# Pairing a minibinder with a nucleotidyltransferase strand

An exposed strand poses a double chemical problem: its backbone needs hydrogen-bond partners in the proper register, while its side chains present a mixture of greasy and charged surfaces. On this target, a nucleotidyltransferase domain-containing protein from Chloroflexota, the site combined an N-terminal strand with neighbouring loops and a helix.

Target sequence: MSVRIWKADRQRIQSGLARWLKEIIEPAREVREVWLFGSYARGEEWPGSDVDLLLIVREAEGRFEDRALRYIPLRSDLPLEIFVYTEEEARALSGQPGSLVWIAFREGQCLWRREEDPGSGE

Starting binder, 77 residues: SEKRRKRLLKEFDELLPDIIKYYKENGINIVKDKDFKYKFQKTRKKLDYILKNPELSKKYKSFSFYHKGYIIEFDFQ

Folding the sequences together gives this model.
Amino acid sequence: MSVRIWKADRQRIQSGLARWLKEIIEPAREVREVWLFGSYARGEEWPGSDVDLLLIVREAEGRFEDRALRYIPLRSDLPLEIFVYTEEEARALSGQPGSLVWIAFREGQCLWRREEDPGSGE
Amino acid sequence: SEKRRKRLLKEFDELLPDIIKYYKENGINIVKDKDFKYKFQKTRKKLDYILKNPELSKKYKSFSFYHKGYIIEFDFQ
């Protein structure tokens, strides 16, 4: 095991997010929405902030604290903090002030959303 | 394996002095930094989880976190 350390770079973070969306999120068919929140959504990022991400998924299995492990980047270009909720959980928590979902929907930005089939939204 | 997992967790812990030295050389003291300690332990938990699952340990080669202007990347192949 080895360690490498280098200066953080905004362009590297942005490029890494795009790669993560393509490599991890797009293939994960259960993922419906990705929300950016926390310091990055408030424009208070850098220094000292992880990239805080809320994933809304159709279904999830296992313990809540273990859900995020499925979505870890294949390359460690990004310091991601990932929180995973089902659509049902997100609906319930979005009405509860102080919940992570409530915070993300008020202060966050929807970074990515899975496109629906155009013929299914009647 | 269990033997590989325990070895890699030990190696992870043994990297801490090198990280402290790097930050010190850049004018930053992280020895009593609670936020750093939290991120370091959280990364250790991720490593432990991945190594308990042979399929995940084939996919994931490294972890990283950000602290005070630097990205720290751990390669465990």

In the starting model, the binder's second strand and the loop before it paired with the target backbone at S2, R4, W6 and A8. Its first helix covered target M1, V3 and I5, its first strand reached the loops around target G48 and P79, and its second helix met target L69.

All structures and binding outcomes here were computed, and none was measured. Each candidate was made from the best design so far, the incumbent, and compared with it.

## The second helix and its neighbours

With K46G in place, the binder was predicted to underperform the incumbent. The lysine had rested against target L69, and the glycine variant could not be placed reliably on the target. Glycine removes that side chain and also tends to loosen a helix, so either effect could have contributed.

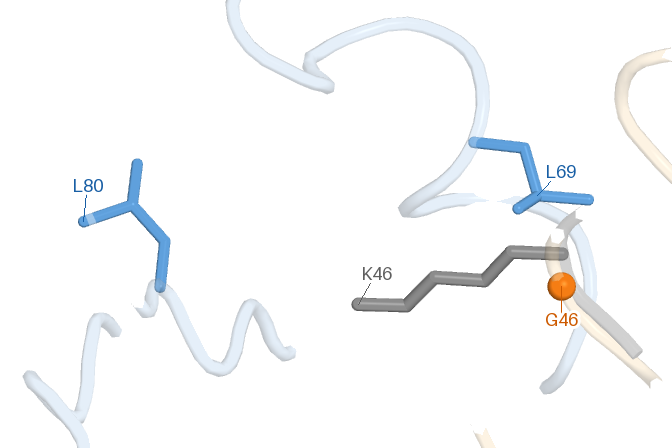
K46G laid onto the earlier design's pose, with the old side chain in gray, the new residue in orange and target L69 and L80 in blue. Only one of the repeated predictions is pictured each time, with dashes for its possible hydrogen bonds; only those that persist from model to model count as bonds in the text.

L47F, one step along the helix, gave a binder modelled as on par with the incumbent. Leucine and phenylalanine both lay against target M1, so the larger ring apparently did the same hydrophobic job. The leucine stayed.

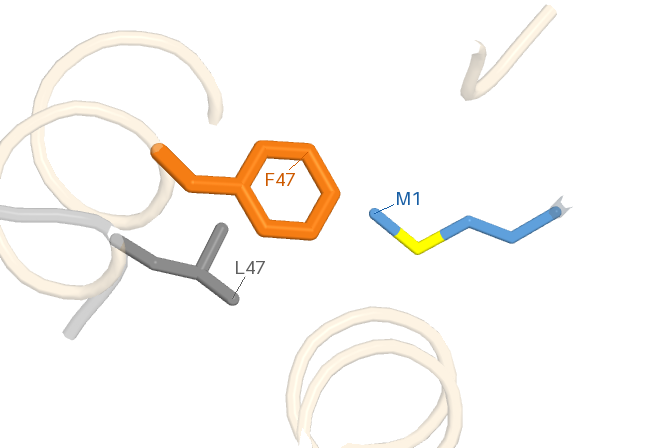
Binder mutation L47F beside target M1.

According to the prediction, Y49H made the binder no better or worse at holding the target. Histidine kept the tyrosine's contact with target L69 and added packing and a hydrogen bond to target D66. Binder I50 and Y60 also reached L69, but Y60 lost its hydrogen bond to the target I72 backbone and its contact with P73. Gains and losses may have cancelled, and the starting design remained the incumbent.

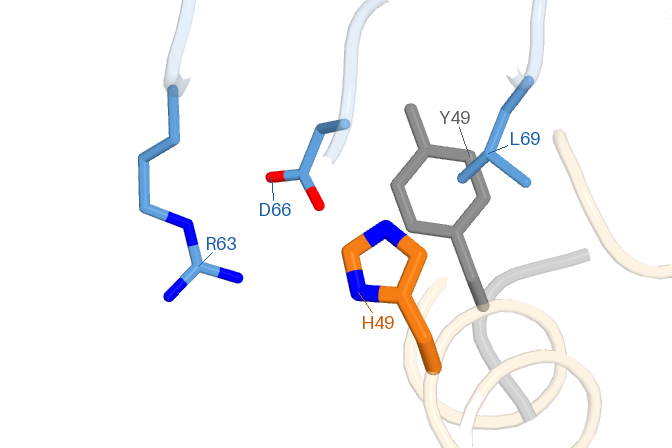
Y49H with target R63, D66 and L69.

Carrying K45R/Y66M, the binder was predicted to outbind the incumbent, and both mutations went forward. On the second helix, K45 had lacked a steady partner, whereas arginine grazed target E65, D66 and L69. On the first strand, methionine kept the tyrosine's contacts with target A8, G48, S49 and P79 and also reached I13, although binder S64 lost its hydrogen bond to the target L78 backbone. A flexible nonpolar chain may have fitted these loops better, but this candidate alone could not apportion the credit.

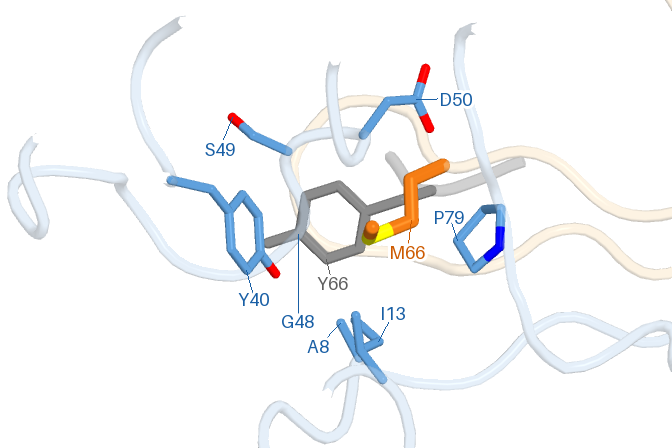
Y66M among target A8, I13, G48, S49 and P79.

K42Y/D75Y produced a binder expected to match the incumbent, and neither mutation was kept. Tyrosine at binder position 42 gave up the lysine's salt bridge to target E81 and only brushed E65. At position 75, tyrosine preserved the backbone hydrogen bond to target S2 and added packing against R4, while binder F63 lost contact with target I72. The mutations may have offset each other, or each may have mattered little.

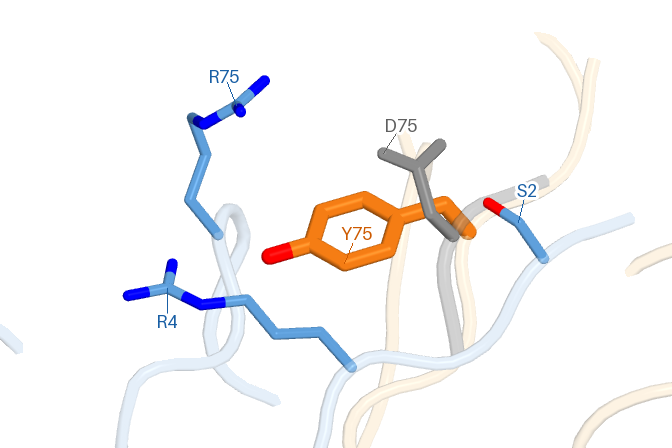
D75Y with target S2, R4 and R75.

In the prediction, K46R made the binder far better at holding the target, and this candidate became the incumbent. Lysine had touched target L69 and I72, while arginine touched only I72. Around it, binder Y49 gained contact with target D66 and binder I50 with target L69. Binder Y60 moved its hydrogen bond from the backbone of target I72 to that of L69, and both Y60 and binder F63 stopped packing against I72. Arginine's own contacts did not explain the gain, which may have come from a better seating of the whole helix.

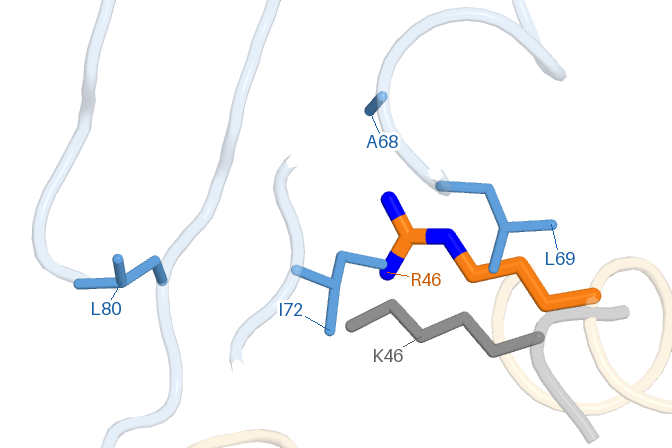
K46R with target A68, L69, I72 and L80.

## The hairpin turn and the target loops

With G69Q in place, the modelled binder fell far short of the incumbent. This position, in the turn between the binder's strands, kept its backbone hydrogen bond to target A8. Binder Y60 and F63 regained target I72, and Y60 lost its packing against target L69, shifts that hardly accounted for so large a drop. Glycine can adopt backbone angles that are costly for other residues, so strain in the turn was a plausible cause.

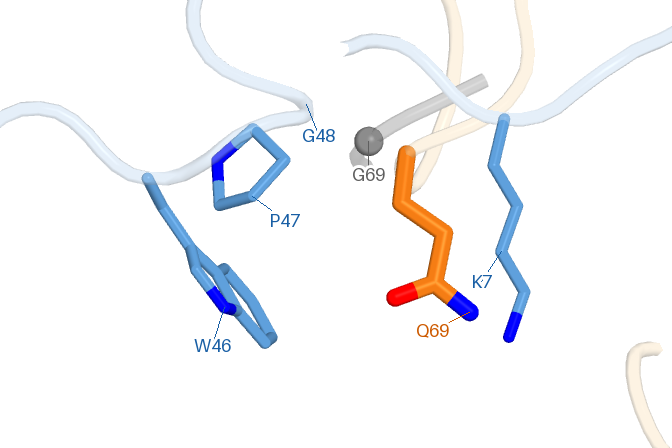
G69Q near target K7, W46, P47 and G48.

I71N, on the second strand, gave a much poorer predicted binder than the incumbent. Isoleucine had lain against target W6, A8 and P79; asparagine kept the backbone pairing and contact with W6 but let go of A8 and P79. Binder Y49 and I50 also lost their packing on the target helix, and Y60 its hydrogen bond there. A polar amide was probably ill suited to this largely nonpolar patch.

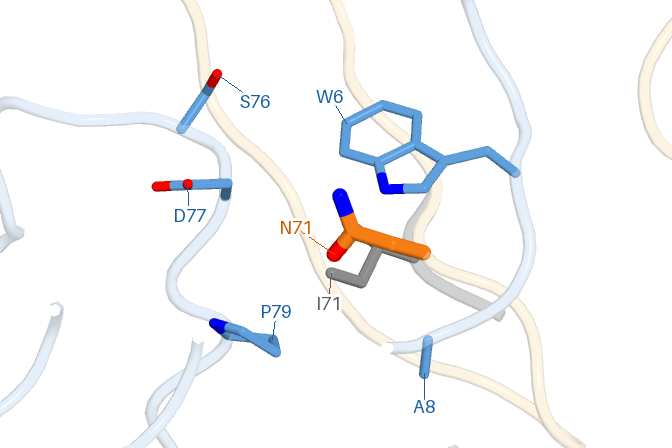
I71N with target W6, A8 and P79.

By the same computation, I71S left the binder far worse at holding the target. Serine likewise retained only target W6, and the same contacts with the target helix disappeared. New hydrogen bonds from binder Y38 to target E81 and from binder Y60 to the target I72 backbone did not compensate. Together, the two polar replacements suggested that backbone pairing here needed hydrocarbon packed alongside it.

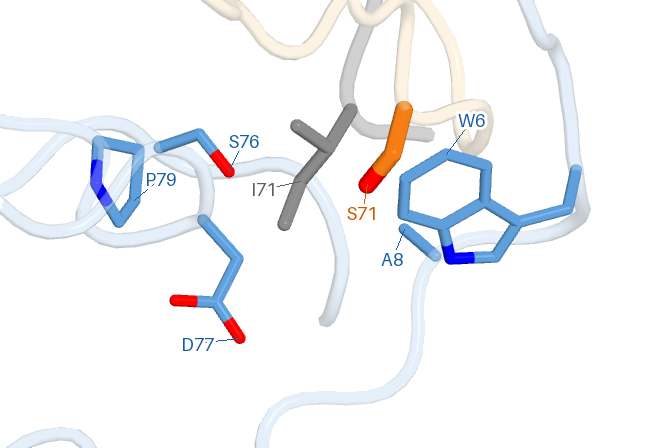
I71S with target W6, A8 and P79.

With M66Y restoring the original tyrosine, the binder was predicted to trail the incumbent by a wide margin. Methionine had contacted target I13, D50 and P79, whereas the ring lay against G48, S49 and P79, and binder Y49 lost target D66. This reversal isolated position 66 and supported methionine in this background, perhaps because a slender chain could settle where a rigid ring could not.

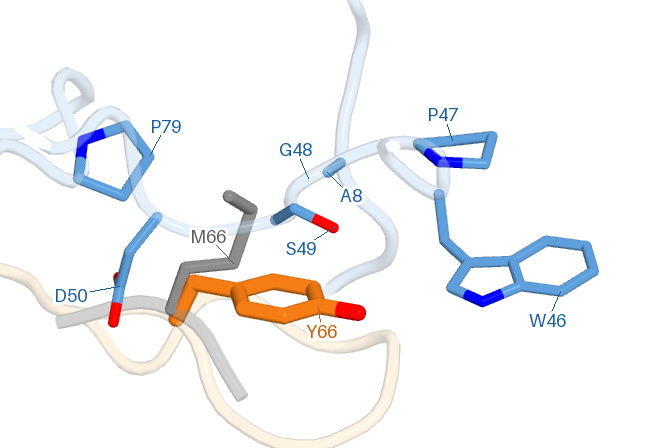
M66Y among target G48, S49, D50 and P79.

M66R was modelled as a poorer binder than the incumbent, so methionine stayed. Arginine hydrogen-bonded to target Y40 and the backbones of D9 and S49, and packed against G48 and P79, but gave up I13 and D50. Binder R46 gained a hydrogen bond to the target L80 backbone, while binder Y60 shifted back to target I72 and binder Y49 and I50 lost their packing on the target helix. The new polar contacts may not have repaid the cost of drawing a charge out of water.

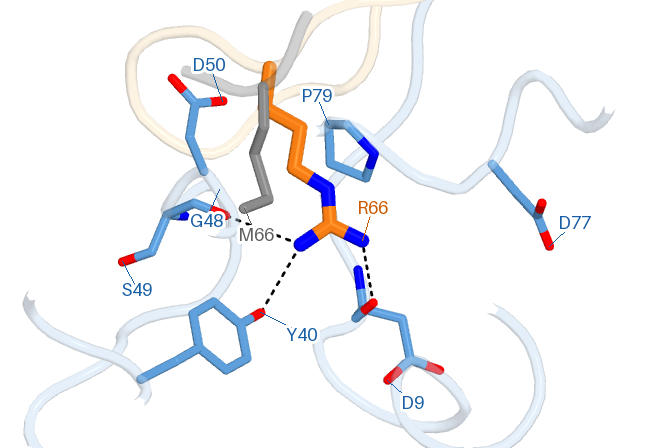
M66R with target D9, Y40, G48, S49 and P79.

## Along the target's N-terminal strand and beside it

According to the prediction, I19T neither strengthened nor weakened the binder's hold, and it was not kept. Isoleucine on the first helix had covered target V3 and I5, while threonine reached only I5. Elsewhere, binder S62 lost a hydrogen bond to target S76, and binder M66 exchanged target D50 for G48. Binder L15 and F74 may have covered V3 well enough to make the smaller residue tolerable.

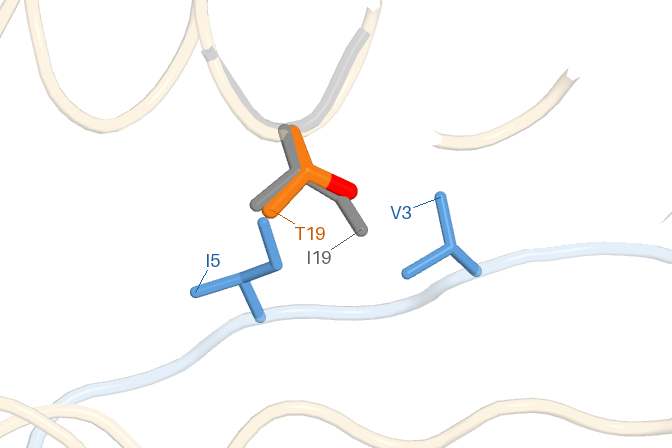
I19T beside target V3 and I5.

With I72K in the binder, predicted binding fell far below the incumbent's. The isoleucine had packed against target I5 from the second strand, and the lysine variant gave no dependable arrangement of the complex. There were thus no new contacts to read, but a charge probably sat badly among the nonpolar side chains flanking the paired strands.

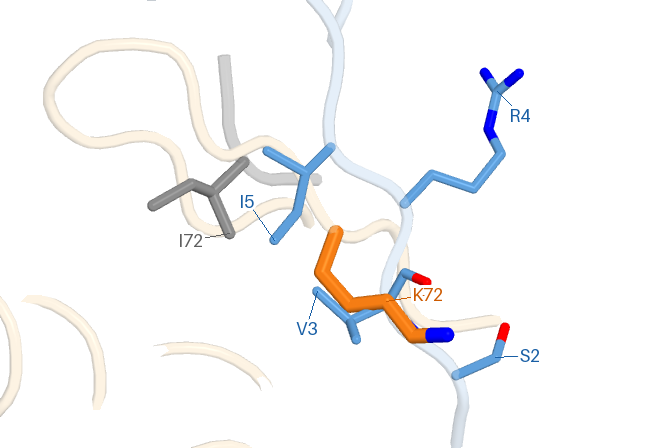
Binder I72K laid onto the earlier design's pose, with target S2, V3, R4 and I5.

E73L gave a better predicted binder and became the new incumbent. Glutamate had formed a salt bridge with target R4, hydrogen-bonded to S76 and packed against W6 and S76. Leucine surrendered those polar side-chain interactions, kept the backbone pairing with R4, and lay against W6 and D77. Exposed salt bridges often contribute little because water competes for both partners, so a nonpolar neighbour for the tryptophan may have been worth more.

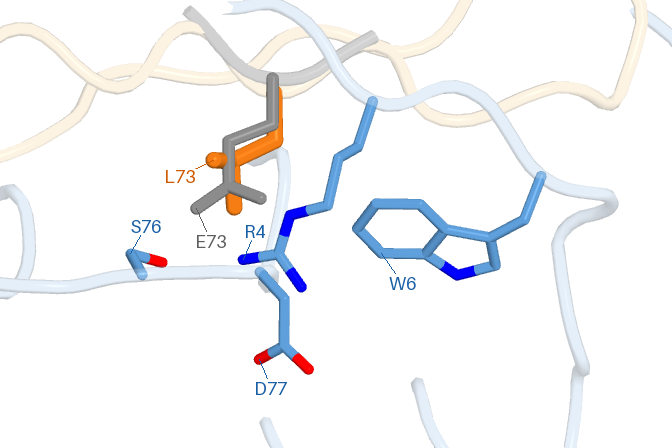
E73L with target R4, W6, S76 and D77.

In the model, I71V left the binder's hold on the target about the same, and isoleucine was retained. Valine preserved both the backbone hydrogen bond to target W6 and the packing against W6, A8 and P79. Set beside asparagine and serine, it suggested that a branched, nonpolar side chain mattered more than its exact length.

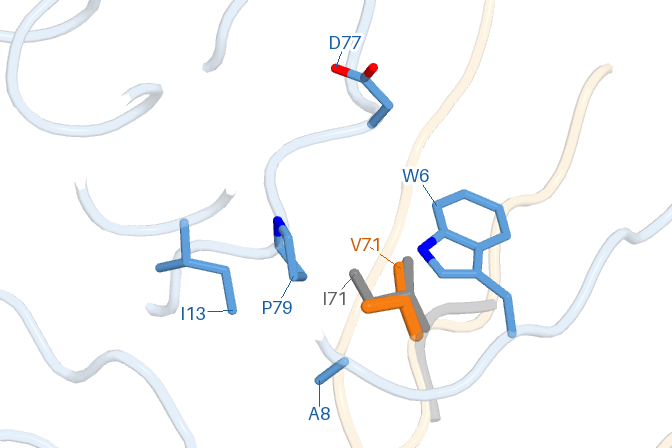
I71V with target W6, A8 and P79.

With L8W/I19W on the first helix, the binder was predicted to underperform the incumbent badly. Binder L8 had rested on target M1, and binder I19 on target V3 and I5; with both replaced, the binder's placement became uncertain. The bulky indoles may have crowded the space between helix and strand, although neither mutation could be blamed individually.

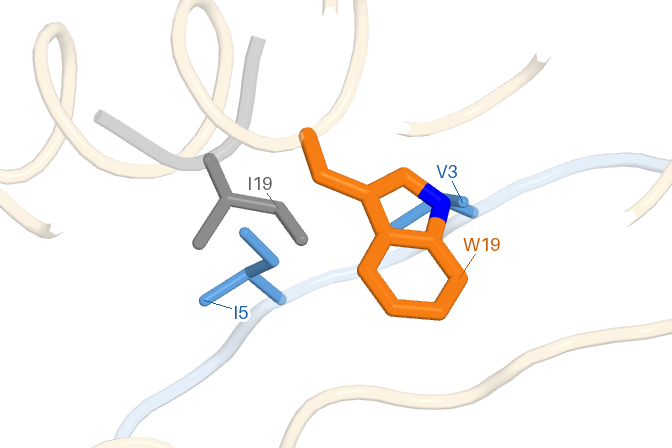
I19W laid onto the earlier design's pose, beside target V3 and I5.

I19V yielded a binder computed to be level with the incumbent, and it was not carried forward. Valine still touched target V3 and I5, though binder E11 lost its hydrogen bond to the target M1 backbone. As with threonine, the position appeared to accept a smaller branched residue.

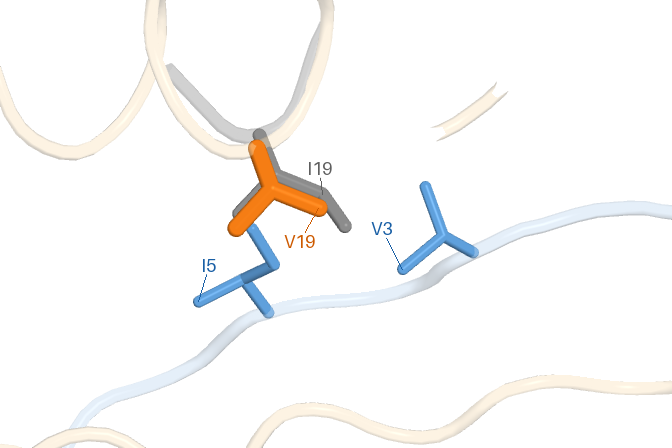
I19V beside target V3 and I5.

According to the prediction, F65L made the binder far worse at holding the target. Phenylalanine on the first strand had only skimmed target P79 and E81; leucine skimmed P79 alone, and binder L47 gained contact with target M1. These small changes did not explain the loss. The ring may instead have supported the binder's own fold.

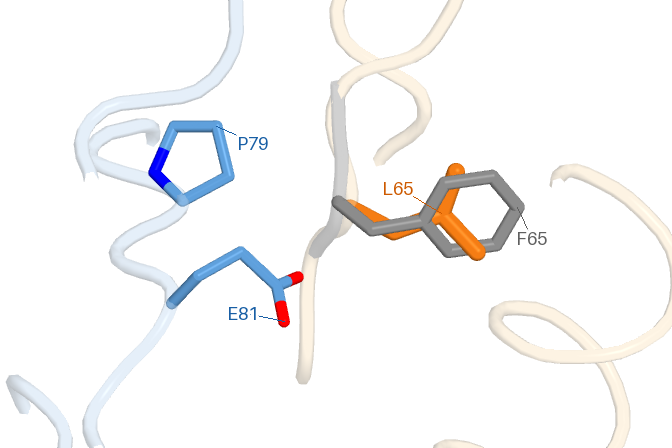
F65L with target P79 and E81.

## The assembled interface

The best design carried K45R/K46R/Y66M/E73L. It was predicted to bind far better than the start, and its interface was modelled with confidence.

Final sequence: SEKRRKRLLKEFDELLPDIIKYYKENGINIVKDKDFKYKFQKTRRRLDYILKNPELSKKYKSFSFMHKGYIILFDFQ

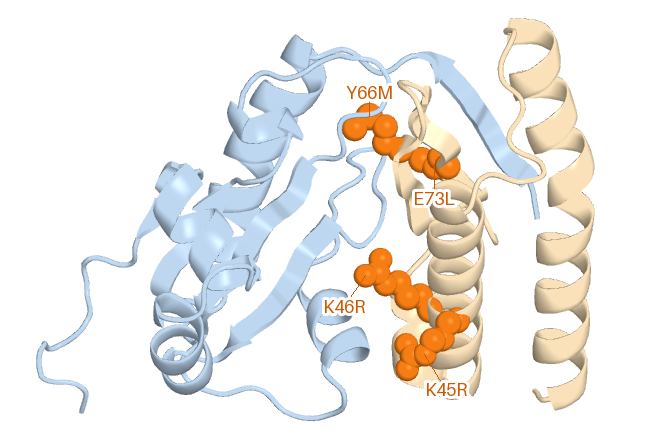
The whole final complex, with the target in pale blue, the binder in pale orange and side chains that differ from the start as orange spheres.

The predictions favored a binder whose backbone paired with target A8, W6, R4 and S2 through positions 69, 71, 73 and 75, with nonpolar side chains alongside. That meant isoleucine or valine at 71, isoleucine at 72 and leucine at 73, with glycine at 69 in the turn. Methionine was preferred at binder position 66, where it finally lay against target W46, D50 and P79, and phenylalanine at 65 despite its slight contact.

On the binder's second helix, the models favored arginine at 46 against target I72, with binder Y49, I50 and nearby Y60 gathered around target L69. Binder R45 ended in a salt bridge with target D66, but also near the like charge of target R63, and its contribution was never isolated. The first helix covered target M1, V3 and I5 with mostly nonpolar residues, and isoleucine, valine or threonine all served at 19.

The changes to avoid, on these predictions, were polar or charged residues at binder positions 71 and 72, tyrosine or arginine at 66, glycine at 46, glutamine at 69, leucine at 65, and tryptophans at 8 and 19 together. Added side-chain hydrogen bonds did not reliably improve predicted binding; the models more consistently favored well-fitted nonpolar packing around the paired strands.